The target is a heme-degrading monooxygenase from Bacillus.

Target sequence: MIIVNNQVRVEKGSADHLVKRFNKQGQVEFMEGFLGMEVWVTQQTTDYDEVTIHTRWNRKEDFVNWTKSQAFGDAHAHGKAKPEGLLKNKITYYEVQVTRPALQKKKA

Starting antibody Fv, numbered sequentially along each chain: VH: EVQLVESGGGLVQPGGSLRLSCAASGFTISSYLMSWVRQAPGKGLEWVSVIWPEGNTNYADSVKGRFTISRHNSKNTLYLQMNSLRAEDTAVYYCARDYPDDDVWGQGTTVTVSS VL: DIVMTQSPSFLSASVGDRVTITCRASQGGLYIFVAWYQQKPGKAPKLLIYAEVFLRSGVPSRFSGSGSGTEFTLTISSLQPEDFATYYCQQYYYPYSYTFGQGTKLEIK

Here is the predicted structure of the unmutated complex.
């Protein structure tokens, strides 16, 4: 399992616009090997807003195939690839080594 | 064995037309993203066109409106129809399977546009 | 379209040297992805690295990629005789832009 985080810095006050863009279902949910997405807002920044687009995939090839798909192109059409107030971004890849899921206690 | 073989190149006059073919073996062409990439003599690589498994296509601005990518699924063959050819279209044309960790390229076919 | 500019255009180096090739995108975006290709004279290109950092299967571990945003780097940690070739970066931001850098010719000193 691989995690891809796109950490995006935007001008102060611009985070809501970027977050709202992801507050609806897209085409990525139907892609082979997609395991989920979250959008994170970094707390306690002072001079900028910071938003992380967090995605999880079975294999790195599944993520790359998404970036080459029509679903990706449609999601980033009409200037959506460069959000208003974009300062910079960094994409980082993580290989998941250990997962510890939540469990429920059972009564004796 | 996975293989791509281009054909159909040759000498053509400006304003003429050619159709390039790319025969695939060892895999089903309609299941993959397929591309044409060209290289003019002594120059670098230039992307030309792409076709998705779904049948959608896209083109470089330099060829849009003049070139058409297509495929014939039962023949397992990719095509590039080139119309209104110009001297700057002179190049070796490669077809490629664009897949992460498992790309495949042909040896190329040469197109020369000259009066 | 995004223009990819490679630096240097030409490099002369000796076997065993560490070599770095840089590719710069003309503008930034939310998602700019880079691949690196090797090409020898009279041959088709070969993929070395996809998505900036992932080594294609069968490519020696002396090749590595890095970068994000607008600046990307291919590194060969210890140059071997078979590594003398022309190297291309390719930006892909699908489906709207597929562009190659102008190439870097790497020759033996």

The structures and binding effects described here are computed predictions, and none is an experimental result.

The first mutant, VL G29L, is predicted to boost binding over the starting design. The glycine in CDR-L1 only grazes target A81, L86 and N89, whereas leucine rests against target A81 and K82. Nearby, VL L30 gains contact with target I53, and VL F33 with target F72. A nonpolar side chain where there was none probably helps seat CDR-L1 against this target loop. This mutant becomes the baseline, the best design so far, on which new mutants are built and against which they are compared.

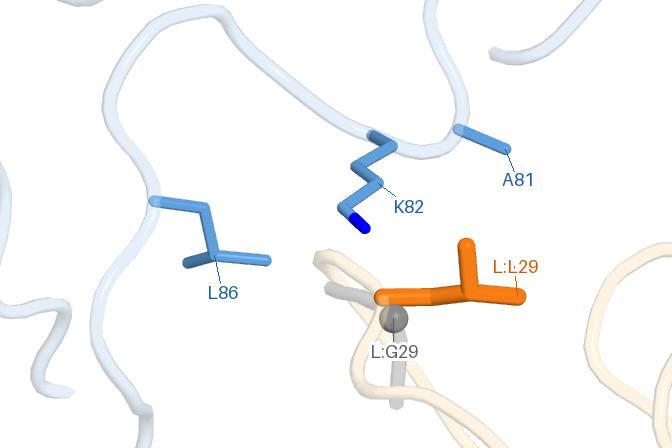
VL G29L beside target A81, K82 and L86, with the old side chain in gray, the new one in orange and target residues in blue. The close-ups each come from a single predicted structure, whose polar contacts are dashed; the description keeps to bonds found in a majority of the models.

With VL L30I/Y31R/Y93H, predicted affinity is lower. VL L30 normally touches target V8, I53 and P83 while its backbone hydrogen-bonds to target N6, N89 and A81; isoleucine holds none of these contacts here. Arginine at VL 31 keeps target F72 and hydrogen-bonds to target H76, but gives up the tyrosine's contacts with target N6 and I91. VL 93 goes from slight contact to nothing steady. VL L29 also leaves the target, suggesting that CDR-L1 loosens as a whole.

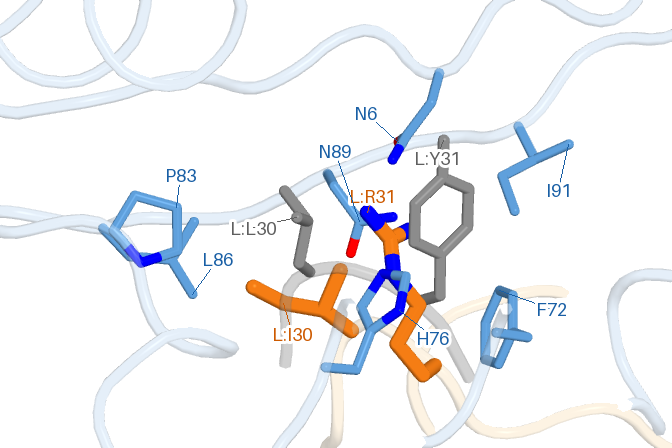
VL L30I/Y31R with target N6, F72, H76, P83, L86, N89 and I91.

VL F54L is predicted to diminish binding. The phenylalanine in CDR-L2 spans target I2, K60 and Y93, while leucine reaches only K60 and Y93. The hydrogen bond from VL E52 to target Y93 also disappears, although VL G69 gains a backbone bond to target N89. The smaller side chain probably covers this patch less well than the flat ring.

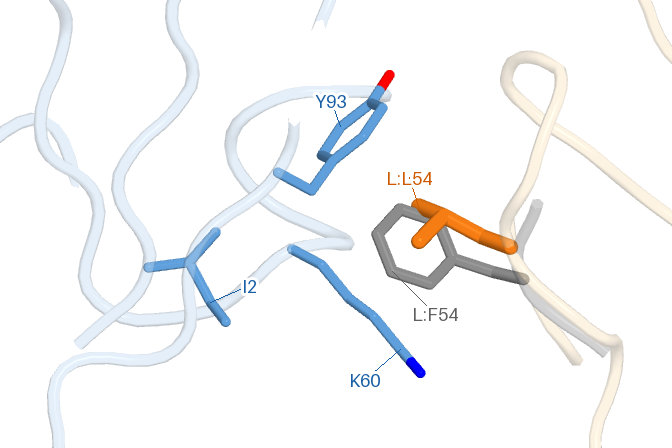
VL F54L with target I2, K60 and Y93.

Predicted affinity also falls with VL L30M/F54L/Y92W. Methionine at VL 30 keeps the leucine's nonpolar partners and extends to target L18, but loses the backbone hydrogen bonds to target N6 and A81. VL L54 again misses target I2, and tryptophan at VL 92 stays near target T67 and K68, as the tyrosine does. Because VL F54L is unfavorable alone, the effects of the other two mutations are unclear.

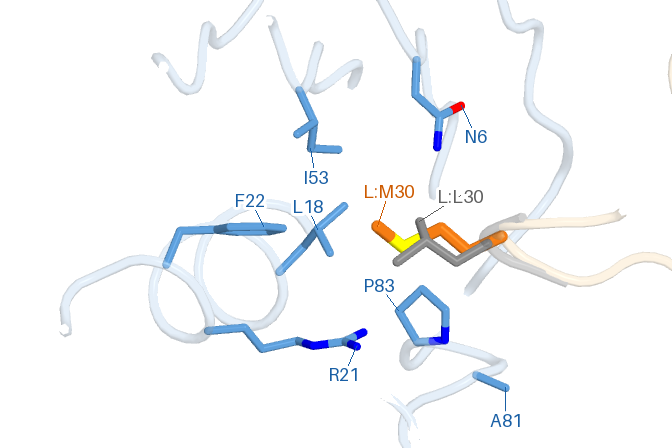
VL L30M with target N6, L18, R21, F22, I53, A81 and P83.

VL Y92L leaves predicted binding about the same. The tyrosine in CDR-L3 hydrogen-bonds to target T67 and leans on target T67 and K68, whereas leucine merely brushes K68. Those tyrosine contacts appear to add little overall. The baseline is unchanged.

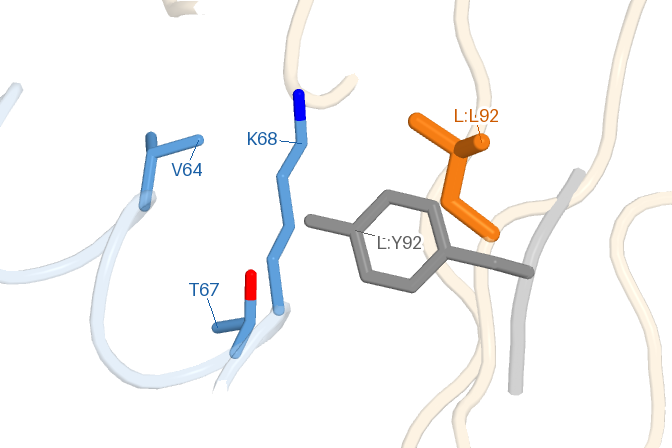
VL Y92L with target V64, T67 and K68.

Combining VH L33I/E54G with VL F33L/P95G gives higher predicted affinity. Isoleucine at VH 33 meets target K68 more firmly than leucine does. Leucine at VL 33 keeps target F63 and T67 but releases F72, and VL Y31 now reaches target F63 and W66. The smaller neighbor may let that tyrosine settle into the aromatic patch. Neither new glycine makes steady contact, and the residues they replace make little or none. No single mutation can take the credit, and all four enter the baseline.

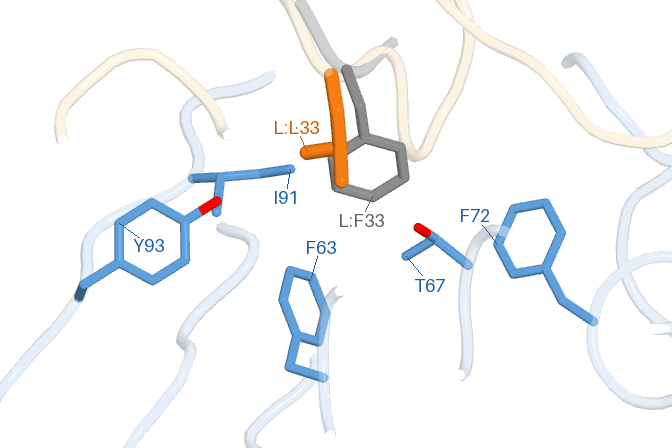
VL F33L with target F63, T67, F72, I91 and Y93.

Predicted affinity is essentially unchanged by VH N56Y. The asparagine in CDR-H2 hydrogen-bonds to target Q70, while tyrosine finds no lasting partner. VL Y31 also loses target H76 and I91. The bond to Q70 from this position seems dispensable, and the mutation is not kept.

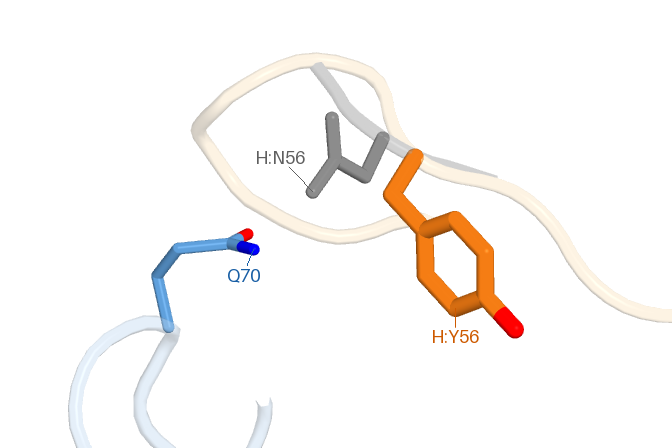
VH N56Y with target Q70.

VL L30H/A51V/F54D is predicted to diminish binding sharply. The complex cannot be modelled reliably, so the new contacts are unknown. Polar histidine replaces a leucine among target V8, I53 and P83, and charged aspartate replaces the ring beside target I2 and Y93. Either could be costly, as could the extra bulk at VL 51, near target V64 and Y93.

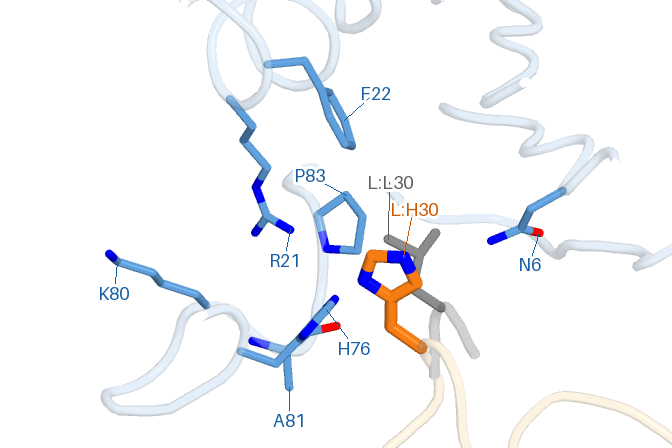
VL L30H with target N6, R21, F22, H76, K80, A81 and P83.

For VL L33Y/A51W/E52Y, predicted affinity is far lower. Tryptophan at VL 51 turns a glancing contact into broad contact with target F63, V64, T67 and Y93, while VL 33 shifts from target F63 and T67 to V64 and K68. Tyrosine at VL 52 trades the hydrogen bond to target Y93 for one to the backbone of target I91. Meanwhile VL L30 loses its backbone bond to target A81, VL Y31 loses target H76, and VL Y93 loses target F72. The larger rings may make their contacts by displacing more valuable ones.

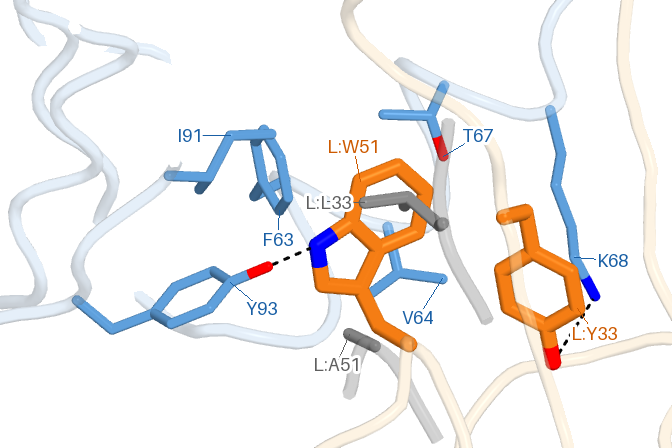
VL A51W/L33Y with target F63, V64, T67, K68, I91 and Y93.

A large drop in predicted affinity follows VH D98F with VL L30G/E52M/Y92Q. No dependable binding arrangement emerges. The mutations remove the acid that forms a salt bridge with target K68, the leucine that meets target V8, I53 and P83, and the side chains that hydrogen-bond to target Y93 and the K68 backbone. Losing the salt bridge and leucine together is a plausible cause, though untested separately.

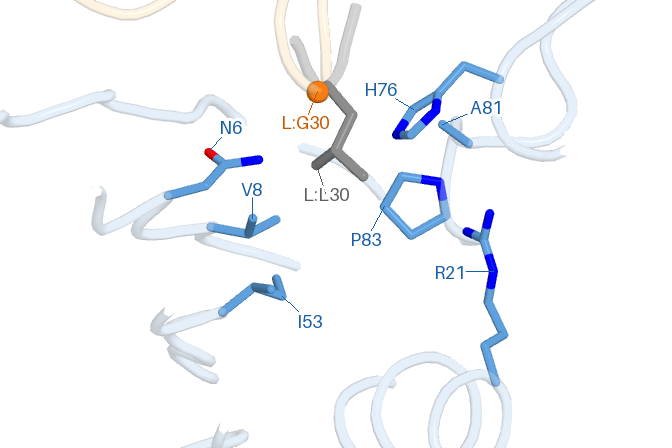
VL L30G with target N6, V8, R21, I53, H76, A81 and P83.

VL L33V/A51W/Y96I gives much lower predicted affinity. Its placement on the target is uncertain, so contacts cannot explain the result. In the baseline, VL L33 touches target F63 and T67, while VL A51 and Y96 make only slight contact. VL A51W is shared with an earlier large drop, hinting that there is little room at that position.

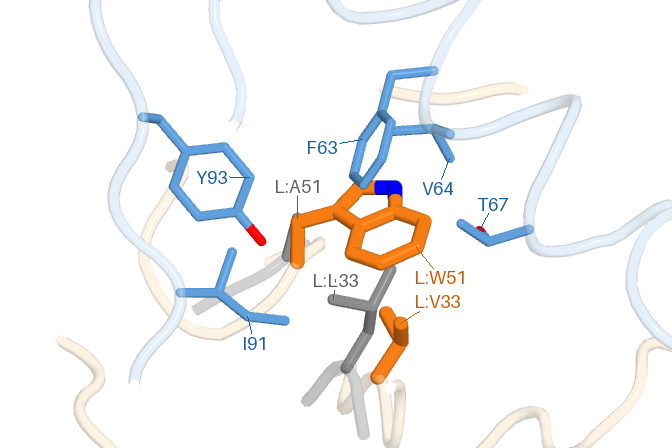
VL A51W/L33V with target F63, V64, T67, I91 and Y93.

VH D98V with VL G28W/Y31M/Y93W is predicted to diminish binding greatly. Valine at VH 98 still touches target K68 but cannot form the salt bridge. VL Y31 contacts target N6, F63, W66, F72, H76 and I91, of which methionine keeps only I91. Tryptophan at VL 93 loses target F72 and the hydrogen bond to the target H76 backbone. VL W28 spreads across target A81, K82, P83, L86 and N89, but that added surface apparently cannot offset the losses.

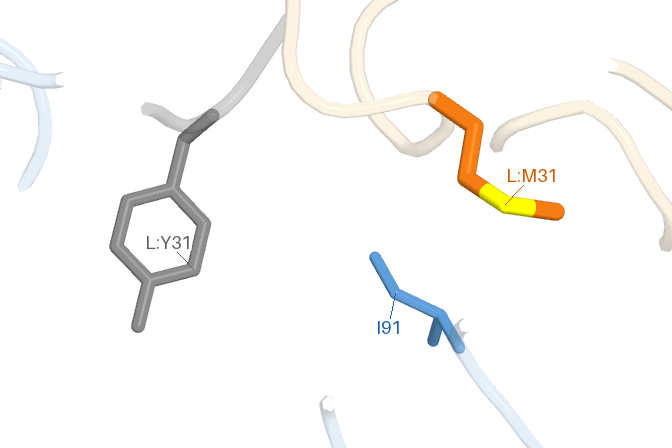
VL Y31M with target I91, the old binder overlaid on the new pose.

Predicted affinity rises with VL I32L/E52N/Y92N. VL 32 skims target I91 before and after. Asparagine at VL 52 drops the hydrogen bond to target Y93, and asparagine at VL 92 keeps only slight contact with target K68. New hydrogen bonds form elsewhere, from the VL A51 backbone to target Y93 and from framework VL S68 to the backbone of target I91. The mutated side chains gain no contacts themselves, so the benefit may come from how VL sits against this target strand. All three mutations join the baseline.

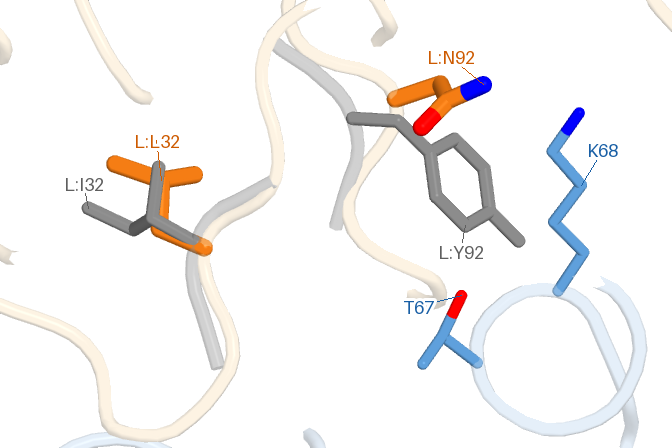
VL Y92N/I32L with target T67 and K68.

VH P100S with VL L30I/Y94I lowers predicted affinity. Serine at VH 100 retains the proline's contacts with target E61 and V64 and adds a backbone hydrogen bond to target N65. Isoleucine at VL 30 keeps its backbone bonds this time, losing target I53 but reaching L18. The clearest loss is at VL 94, where tyrosine lies along target K68, S69, Q70, F72 and G73 and hydrogen-bonds to Q70. Isoleucine touches only target F72 and A81, which may account for the drop.

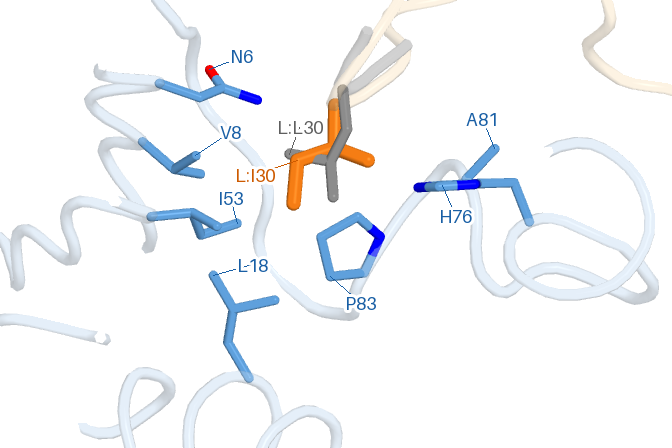
VL L30I with target N6, V8, L18, I53, H76, A81 and P83.

Binding is predicted to diminish with VH P100K and VL L32G/N92D. The compact proline in CDR-H3 sits against target E61, V64 and N65. Lysine only grazes N65 and forms no salt bridge with E61. VL 32 and 92 remain marginal contacts, while VH W52 loses its hydrogen bond to the target K68 backbone. A poorer fit against the helix is one possible cause, and the glycine may also make CDR-L1 more flexible.

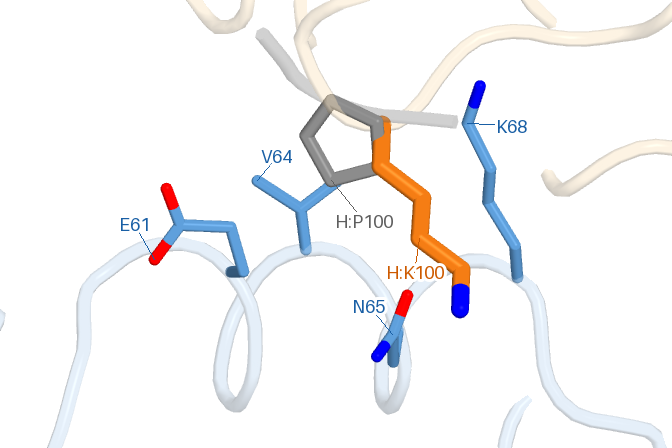
VH P100K with target E61, V64, N65 and K68.

VL Y31F/F54W/Y94K has lower predicted affinity than the baseline. Phenylalanine at VL 31 preserves the tyrosine's contacts, and tryptophan at VL 54 keeps target I2, K60 and Y93 while adding V64. Lysine at VL 94 retains only target S69 and G73, losing the hydrogen bond to Q70. The contacts again point to VL Y94, although the mutation is not isolated.

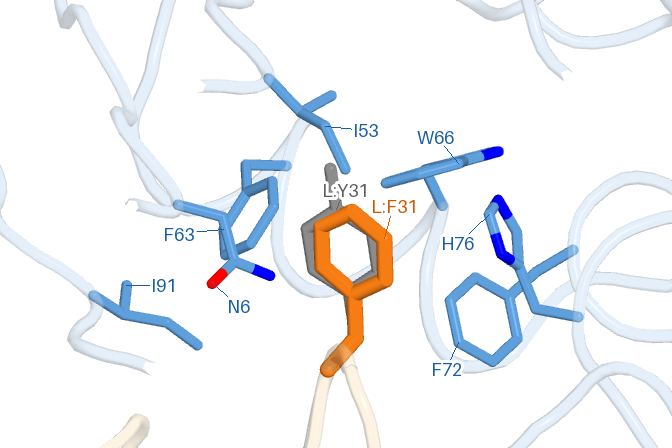
VL Y31F with target N6, I53, F63, W66, F72, H76 and I91.

VH D98E is predicted to boost binding. Both acids form a salt bridge with target K68, but glutamate is one methylene longer. With it, VH Y99 comes against target V64 and K68 and makes a backbone hydrogen bond to K68, while VH D101 no longer sits close to the like-charged target E61. The extra reach probably lets CDR-H3 settle better while keeping the charge pair. This mutant is the new baseline.

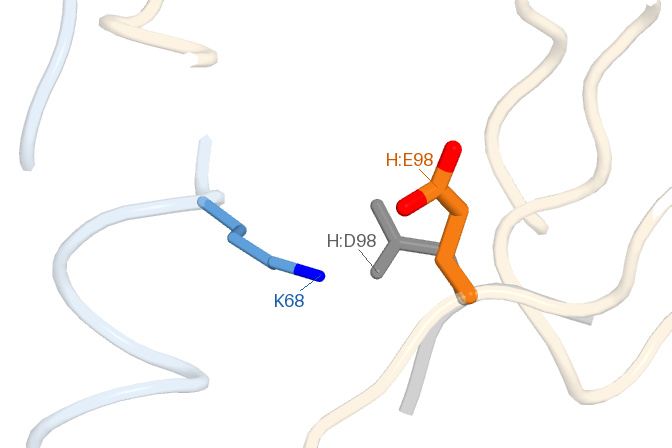
VH D98E with target K68.

With VH E98D/Y99R and VL L33F/G95P, predicted affinity is far lower. Three of these mutations restore starting residues. Aspartate keeps the salt bridge, but VH D101 is again near target E61. Arginine at VH 99 gives up the tyrosine's hold on target V64 and K68 and brings a positive charge near that lysine. VL F33 reaches target I91 as VL Y31 loses target F63. With proline back at VL 95, itself a marginal contact, VL Y93 and Y94 lose their hydrogen bonds to target H76 and Q70. The cost is probably spread over several loops.

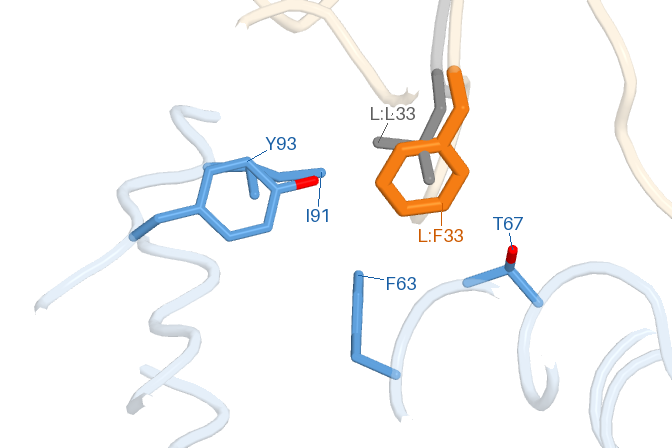
VL L33F with target F63, T67, I91 and Y93.

The best design overall carries VH L33I/E54G/D98E and VL G29L/I32L/F33L/E52N/Y92N/P95G. Its predicted affinity is far higher than the starting design's, and its interface is modelled with confidence.

Final sequence: VH: EVQLVESGGGLVQPGGSLRLSCAASGFTISSYIMSWVRQAPGKGLEWVSVIWPGGNTNYADSVKGRFTISRHNSKNTLYLQMNSLRAEDTAVYYCAREYPDDDVWGQGTTVTVSS VL: DIVMTQSPSFLSASVGDRVTITCRASQGLLYLLVAWYQQKPGKAPKLLIYANVFLRSGVPSRFSGSGSGTEFTLTISSLQPEDFATYYCQQNYYGYSYTFGQGTKLEIK

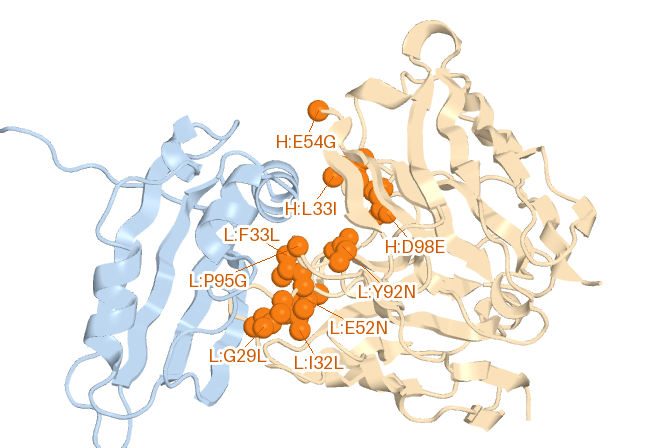
The final complex, with the target in pale blue, the binder in pale orange and side chains that differ from the start as orange spheres.

The predictions favor a binder that fits CDR-L1 closely to the target's nonpolar and aromatic surface. That means leucine at VL 29 against target A81, leucine at VL 30 among target V8, I53 and P83 with its backbone hydrogen bonds intact, and an aromatic ring at VL 31 beside target F63, W66, F72 and H76. Phenylalanine at VL 54 covers target I2, K60 and Y93, and tyrosines at VL 93 and 94 combine ring contacts with hydrogen bonds to target H76 and Q70. Around target K68, the favored arrangement is glutamate at VH 98 for the salt bridge, with VH Y99 and P100 against the helix. VL 92 and VH 56 appear more tolerant.

The predictions argue against shrinking VL F54 and, less certainly because these changes come only in combinations, against replacing VL L30 or Y94, removing the acid at VH 98, or crowding VL 33 and 51 with large rings. Extra contacts are not favored when they come at the expense of these anchors.